# Mutating a minibinder against a TonB-dependent receptor plug domain

An isoleucine in one target strand served the binder in two ways, offering its backbone for hydrogen bonding and its side chain for hydrophobic packing. It belonged to the plug domain of a Chitinophaga TonB-dependent receptor, the target of a 75-residue minibinder. All structures and binding effects described here were computed rather than measured.

Target sequence: MKLFTGICCLLLMGAGAKAQEAADDAVQVYVVDSVEVESSAVNNIGPDQIAMITIARGRKTIEKFGERAANGVFYLETKPFARKRYNRLFSNLSPAYAAALQKLGSDSSFRYIMGDSVLTTNLESQLAAIEPRDITEVKVLTDPAQLKQYGLKEGEIGVVVKTK

Starting binder: LLEALRVALDLLNRAFRKKAGFNIRVDVDDDEPVYHHTPGERRVTVGATPDFTATVEYDPDTGSYTVTIEERRRR

Predicted complex (target, then binder):
Amino acid sequence: MKLFTGICCLLLMGAGAKAQEAADDAVQVYVVDSVEVESSAVNNIGPDQIAMITIARGRKTIEKFGERAANGVFYLETKPFARKRYNRLFSNLSPAYAAALQKLGSDSSFRYIMGDSVLTTNLESQLAAIEPRDITEVKVLTDPAQLKQYGLKEGEIGVVVKTK
Amino acid sequence: LLEALRVALDLLNRAFRKKAGFNIRVDVDDDEPVYHHTPGERRVTVGATPDFTATVEYDPDTGSYTVTIEERRRR
């Protein structure tokens, strides 16, 4: 049994083999960190610095970019950009988060918790992928007993992000 | 659409080589789901490398698909 489907885009059934006429259907709009760029600029971004890619097609993108977006828009957020975005999002949802972030100047001492797990690998990517409308609570933990429950150190700030 | 997804997946594969990963979202407002999955299950594992597992999530509220790559368990 070959798992060729799951490695890349084969989940779409033969899609890779039939892209030849797509030269006229190529995506013409590329956006990196909210700035439109040439498609070649994407190759200069270190792959380990990518937080999220969104490929969007539809009326909203045509409204913003015109007919150039008819074949879609390729969005890319780097980790620094994504961090600023979700820092802002969580600050708007939680006064305690906003206060802690403002006092400390960054989230470098923050430990993010989703479900029962502290996020460690690809943190920016996981947080960037959260749909804002799905967030039900952003809770800040500073109590040593609560921090200890998650295996966190004194001086760290726990941030529980609950989703639907 | 498919060509942009291939570009994104190539970048993701290159990120795997650096022990990193990121999510890919496909947001199309005029189509049915591009793949079928069990109701109530939002995530389906669709492939893997020795070090990573690729998962597709479908959000019926937005009609969007997200490809998530997770580092494989080392235990």

That isoleucine was target I53. The binder's second strand paired with target I53, I55 and R57, while its first strand, helix and following loop covered neighboring hydrophobic residues. Each variant was made from the best design so far, the incumbent, initially the starting binder.

## V7L, A8K and D59E

The calculation strongly disfavored V7L, A8K and D59E. In the binder's first strand, V7 had rested against target F74 and A8 against target I53, while binder D59 only grazed target R133. The variant had no reliable pose. Burying a charged lysine among hydrophobic residues was one plausible cost.

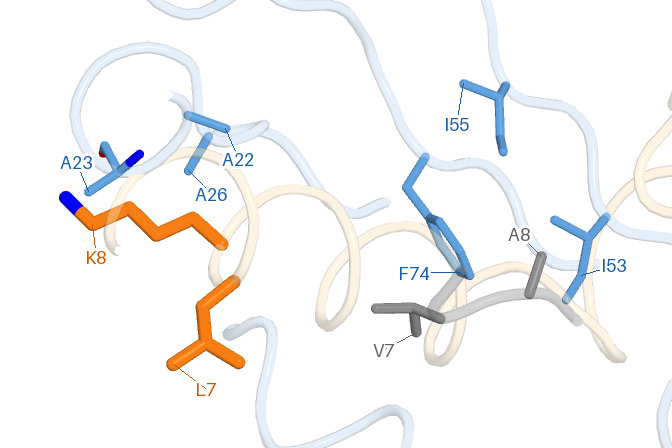
A8K and V7L overlaid on the earlier pose near target I53, I55 and F74, with old side chains gray, new ones orange and target residues blue. Throughout, dashed lines are the polar contacts of just the one model drawn; only those that persist from model to model count as bonds in the text.

## E3F, A4F and D61E

Combining E3F, A4F and D61E gave a predicted loss. Binder A4 had nestled against target V27 and I55, but the variant adopted a different pose in which none of the mutated residues made steady contact. Phenylalanine may have been too bulky for the alanine's place.

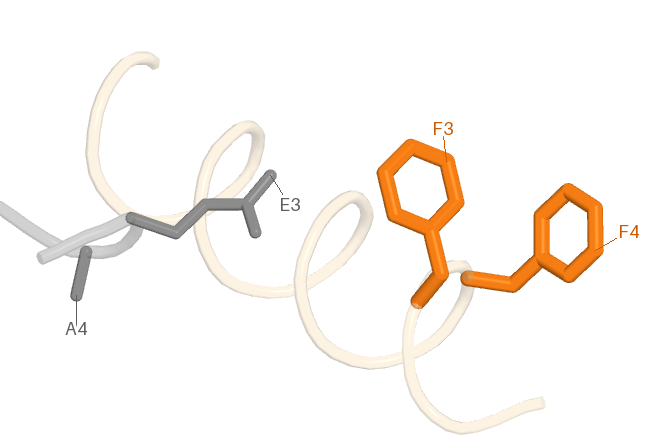
A4F and E3F, with the old binder overlaid on the new pose.

## E3R, F22I and D30A

With E3R, F22I and D30A, the design was predicted to bind far worse. In the binder's loops, F22 had covered target I50, A51 and I53, and D30 had formed a salt bridge with target R57; binder E3 had no steady partner. No dependable pose emerged, possibly because the aromatic ring or the charge pair was gone.

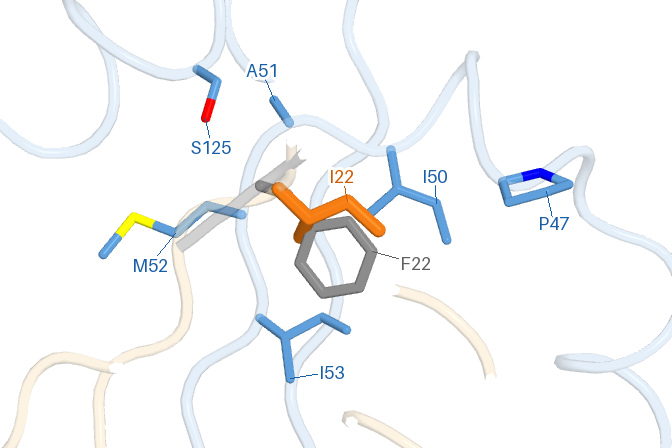
F22I beside target I50, A51 and I53.

## L9P, K18G and F22W

L9P, K18G and F22W were disfavored by the calculation. Binder K18 had leaned on target D48 from the helix, whereas binder L9 had no lasting contact. The new placement was uncertain. Proline and glycine could have unsettled the backbone, or tryptophan could have overfilled the phenylalanine's site.

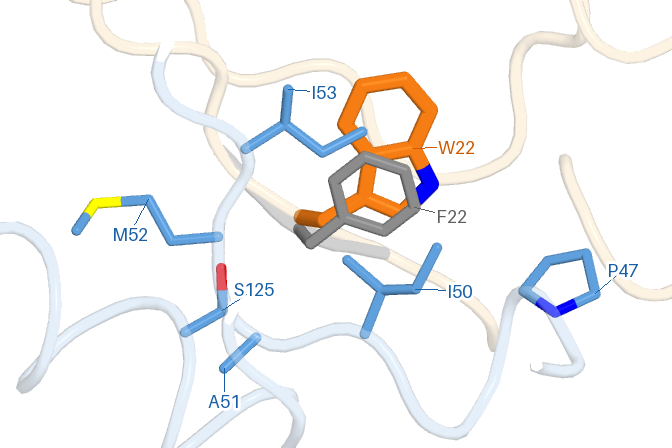
F22W near target P47, I50 and I53.

## F22D and I24L

A large predicted loss followed F22D and I24L. Binder I24, in the second strand, had only brushed target I53, so suspicion fell more on replacing binder F22: aspartate is costly to strip of water against isoleucines. Without a trustworthy pose, this remained an inference.

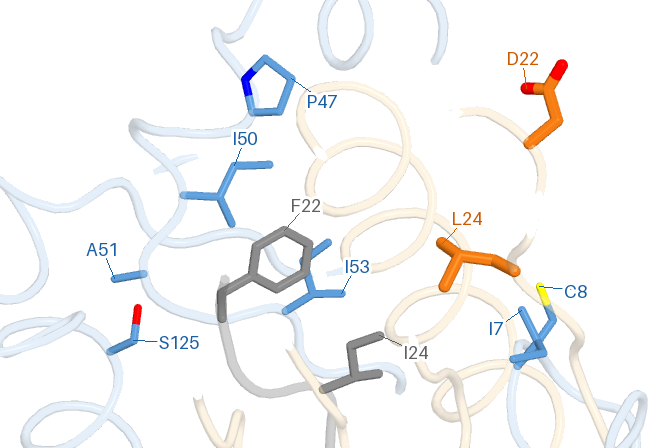
F22D and I24L overlaid on the earlier pose near target I50, A51 and I53.

## L11A and T62D

The variant carrying L11A and T62D was predicted to bind worse. Binder L11 had reached from the helix to target V42 and I50, while binder T62, in a loop, scarcely met target R133. The pose was unresolved, but alanine probably lacked the reach to cover that hydrophobic patch.

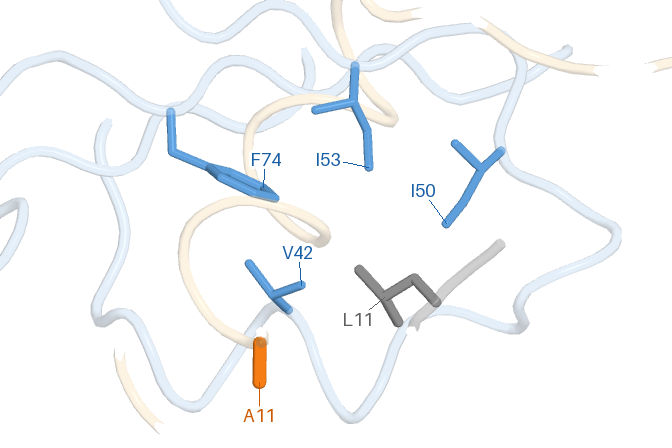
L11A overlaid on the earlier pose near target V42 and I50.

## L2F, A15L and T62E

Together, L2F, A15L and T62E produced a predicted loss. Binder L2 had lain against target L12, and A15 in the binder's helix against target P47. Larger side chains might have crowded either contact, although the variant could not be placed well enough to tell.

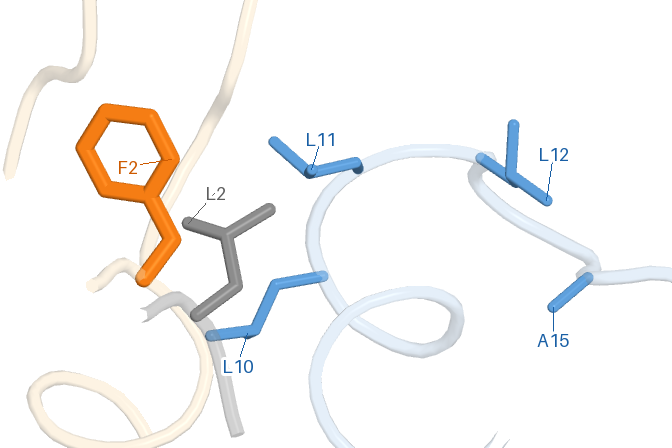
L2F near target L10, L11 and L12.

## A15G and N23L

A15G with N23L was heavily disfavored by the calculation. In the second strand, binder N23 had paired with the backbone of target I53, hydrogen-bonded to target S125 and touched target A129. No credible pose remained. Branched leucine may have fitted poorly there, while glycine removed the methyl group facing target P47 and may have loosened the helix.

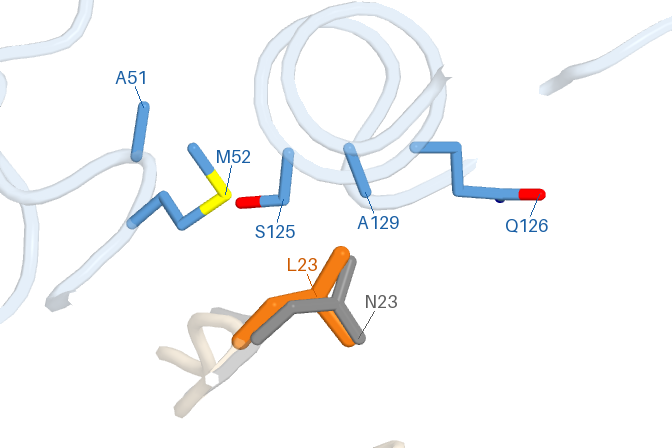
N23L among target M52, S125 and A129.

## N23L, R25N and G47S

The mutations N23L, R25N and G47S brought a large predicted loss. Binder R25 had stretched across target M52 and T54 and formed a salt bridge with target E131; binder G47 had no steady contact. The new geometry was uncertain, but short, neutral asparagine seemed unlikely to replace arginine's reach and charge.

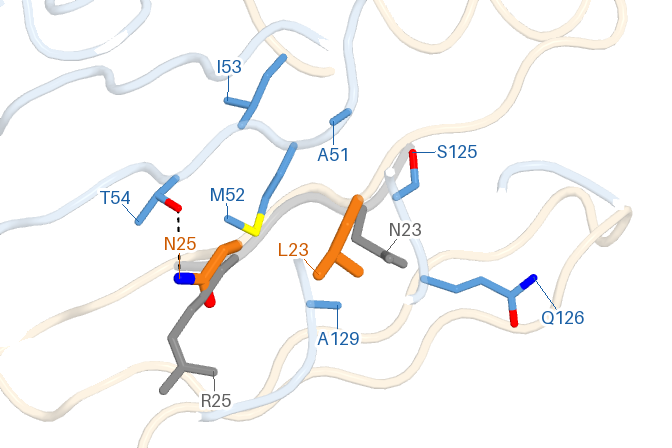
R25N and N23L near target M52, T54 and A129.

## L2Q, A15V and V46A

L2Q, A15V and V46A yielded a variant predicted to bind far worse. It had no settled pose. Glutamine may have weakened the hydrophobic contact with target L12, and valine, a poor helix former, may have disturbed the one with target P47. Binder V46 had no steady target partner, so any effect there was probably through the fold.

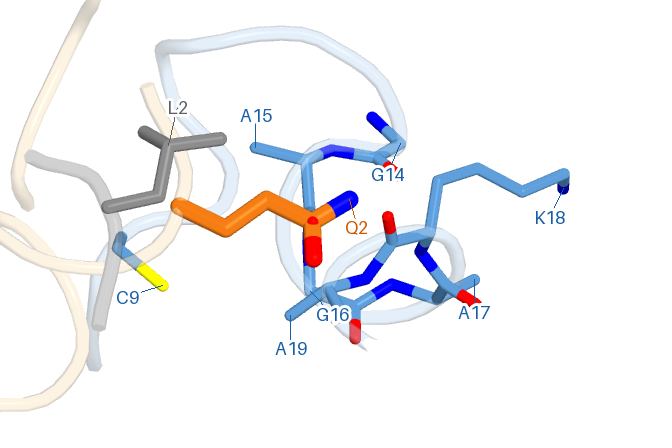
L2Q overlaid on the earlier pose near target C9, G14 and A15.

## A15L and Y35F

The calculation disfavored A15L paired with Y35F. Binder Y35, in the third strand, had only skimmed target L11. Leucine might again have crowded target P47, but the placement was unreliable, and loss of the tyrosine hydroxyl could also have mattered.

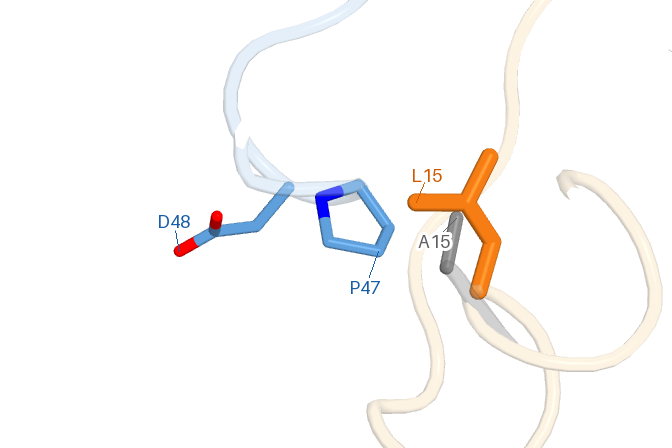
A15L beside target P47 and D48.

## A8L, N23L and I24T

For A8L, N23L and I24T, the predicted loss was large. All three binder positions had lain against or near target I53. No convincing pose was found; added bulk at position 8 and altered shapes along the pairing strand may have spoiled the fit around that isoleucine.

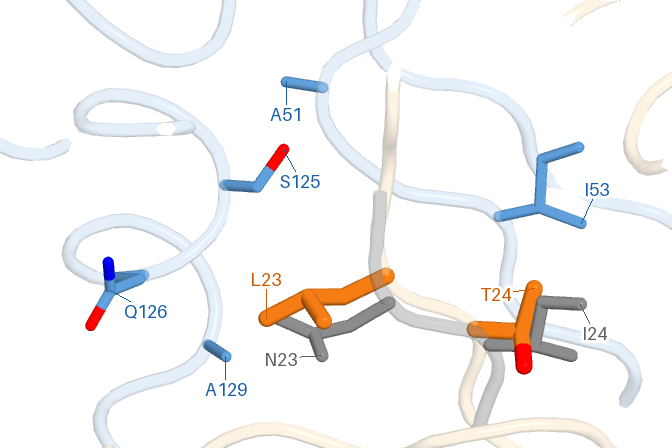
N23L and I24T near target I53, S125 and A129.

## L5K and D59E

Introducing L5K and D59E led to a predicted loss. In the first strand, binder L5 had sat against target C9 and I55, a nonpolar surface offering little to a charged amine. That mismatch was a possible cause, though the variant's pose was undetermined.

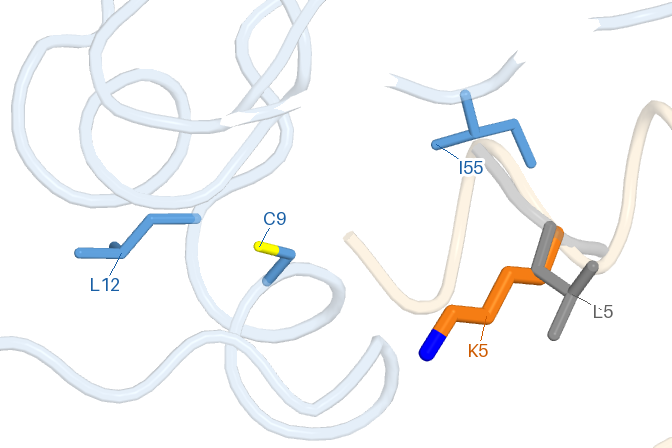
L5K near target C9, L12 and I55.

## L5R, I24M and R25W

L5R, I24M and R25W were strongly disfavored by the calculation. Binder position 5 again gained a charge, and tryptophan at position 25 could not reproduce the salt bridge to target E131. Either might explain the lack of a reliable pose. The starting binder remained the incumbent.

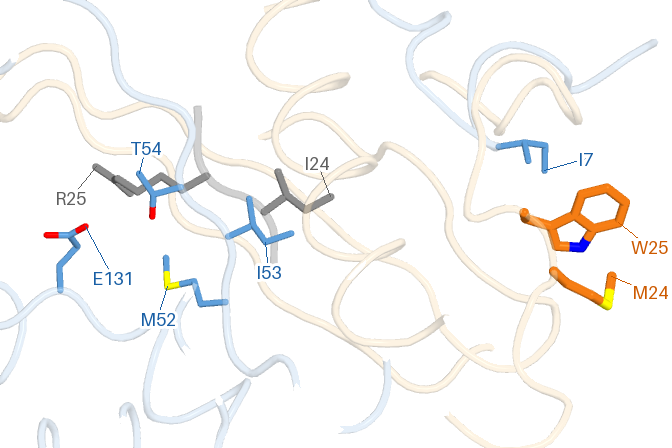
R25W and I24M overlaid on the earlier pose near target M52, T54 and E131.

## G21S and D27I

The variant with G21S and D27I was predicted to bind better. Binder I27 kept aspartate's backbone pairing with target I55 and R57 and its contact with target A56, and added packing against target T54. Isoleucine's preference for strands and its nonpolar surface plausibly suited this position, though its effect was not isolated.

As the pose shifted, binder R25 gained a hydrogen bond to target T54, and binder D29 lost one to target R59. In the binder's loop, S21 retained the backbone bond to target N122 but not to target S125. Both mutations were carried forward.

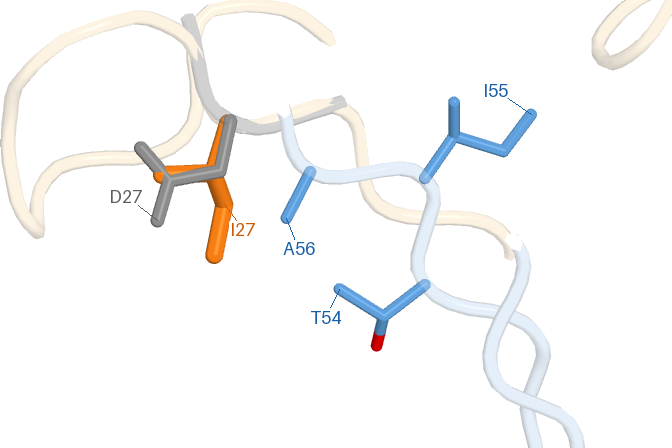
D27I beside target T54, I55 and A56.

## A4N, A8S and A20S

A predicted gain followed A4N, A8S and A20S. Binder N4 left target V27 and I55 and merely grazed target D25, binder S8 no longer held target I53, and binder S20 only brushed target P47 and D48.

These local changes did not explain the gain, which may have come from the shifted pose. Binder E3 now formed a salt bridge with target R57 and binder L5 met target N71, although binder A15 and K18 lost their contacts with target P47 and D48. This variant became the incumbent.

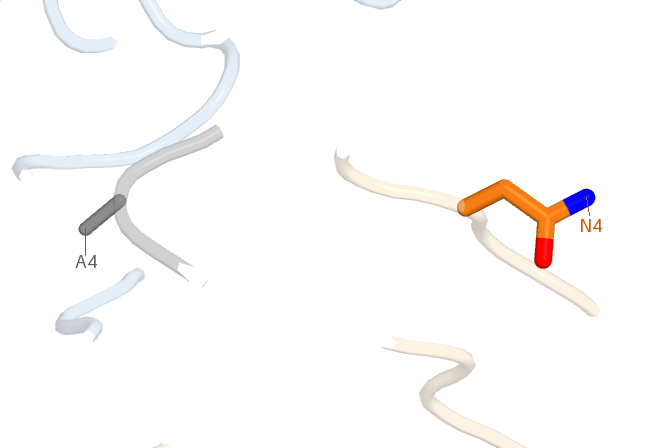
A4N, with the old binder overlaid on the new pose.

## L9A, I27F and I69L

With L9A, I27F and I69L, the design was predicted to bind far worse. In the incumbent, binder L9 had come to rest among target Y30, S39, V42 and F74, while binder I69 lightly touched target R57. The variant had no dependable pose. Alanine may have left the leucine's pocket empty, and phenylalanine may have fitted the paired strands less well than isoleucine.

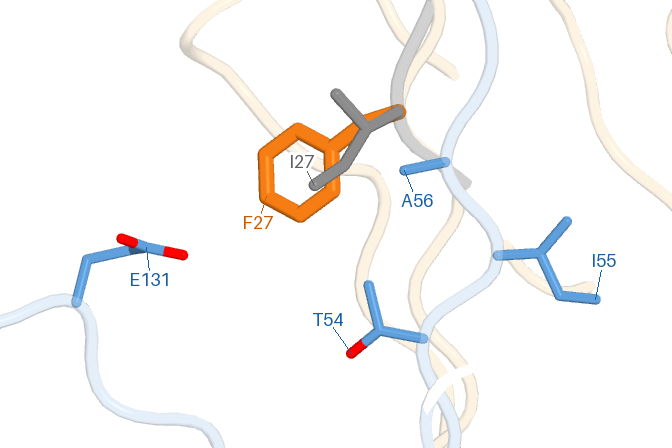
I27F near target T54, A56 and E131.

## S8L and N23M

S8L and N23M resulted in a large predicted loss. Binder M23 preserved backbone pairing with target A51 and I53 and packing against target M52 and A129, but gave up the hydrogen bonds to target S125. Binder L8 made only glancing contact with target I53, I55 and F74.

The pose shifted, bringing binder L2, N4 and V7 against target E21, Q28 and Y30, but separating binder E3 from target R57 and binder L5 from target N71. Leucine's bulk may have displaced the first strand. The incumbent was retained.

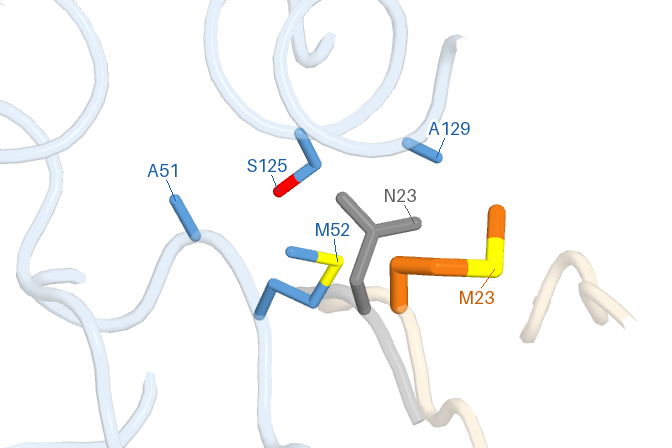
N23M near target M52, S125 and A129, with the old binder overlaid on the new pose.

## E3R, N23M and H37E

The calculation favored E3R, N23M and H37E. In the third strand, binder E37 packed against and hydrogen-bonded to target N122, whose amide can donate to a carboxylate; histidine had made no steady contact. Binder M23 again kept its pairing and packing without bonding to target S125, suggesting that S8L had been the preceding variant's main liability.

Binder R3 traded a salt bridge with target R57 for a close like charge, but binder E71 now paired with that arginine. Binder K18 gained a salt bridge and S20 a hydrogen bond to target D48, while binder D10 lost packing against target N43. The new polar contacts may have outweighed these costs, and all three mutations were kept.

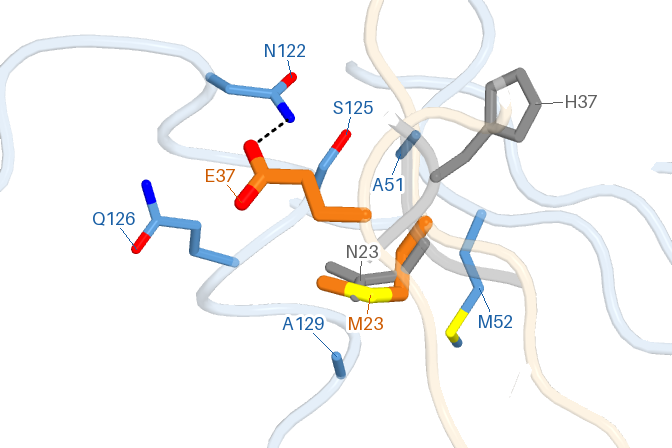
N23M and H37E near target M52, N122, S125 and A129.

## The resulting design and what the target wants

The best design combined E3R, A4N, A8S, A20S, G21S, N23M, D27I and H37E. It had a confidently modelled interface and was predicted to bind far better than the start.

Final binder: LLRNLRVSLDLLNRAFRKKSSFMIRVIVDDDEPVYHETPGERRVTVGATPDFTATVEYDPDTGSYTVTIEERRRR

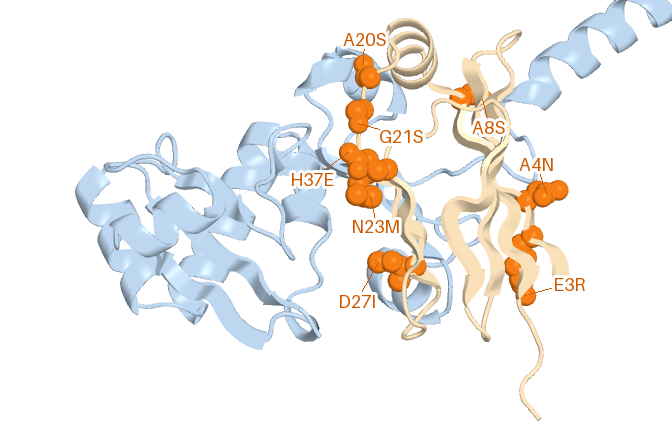
The final complex, with the target pale blue, the binder pale orange and side chains that differ from the start as orange spheres.

The predictions favored a binder strand paired along target A51 to R57. On it, binder position 23 accepted methionine or asparagine, R25 supplied reach and charge toward target E131, and I27 covered target T54 and A56. Hydrophobic binder residues carried the adjoining surface: L9 against target Y30 and F74, L11 against target V42 and I50, and F22 against target I50 and I53. At the rim, the favored design offered polar partners, with binder K18 and S20 for target D48, binder E37 for target N122, and binder E71 for target R57.

The calculation disfavored variants that shortened binder L9 or L11, replaced F22, I24 or R25, or exchanged A15 for glycine or a larger residue. The same held for positive charge at binder position 5, bulk at 8, leucine at 23 and phenylalanine at 4 or 27. Because mutations always came in groups, each preference remained an inference. Overall, the predictions favored preserving the paired strand and its hydrophobic neighbors, keeping position 8 small, and adding polar contacts around the edge.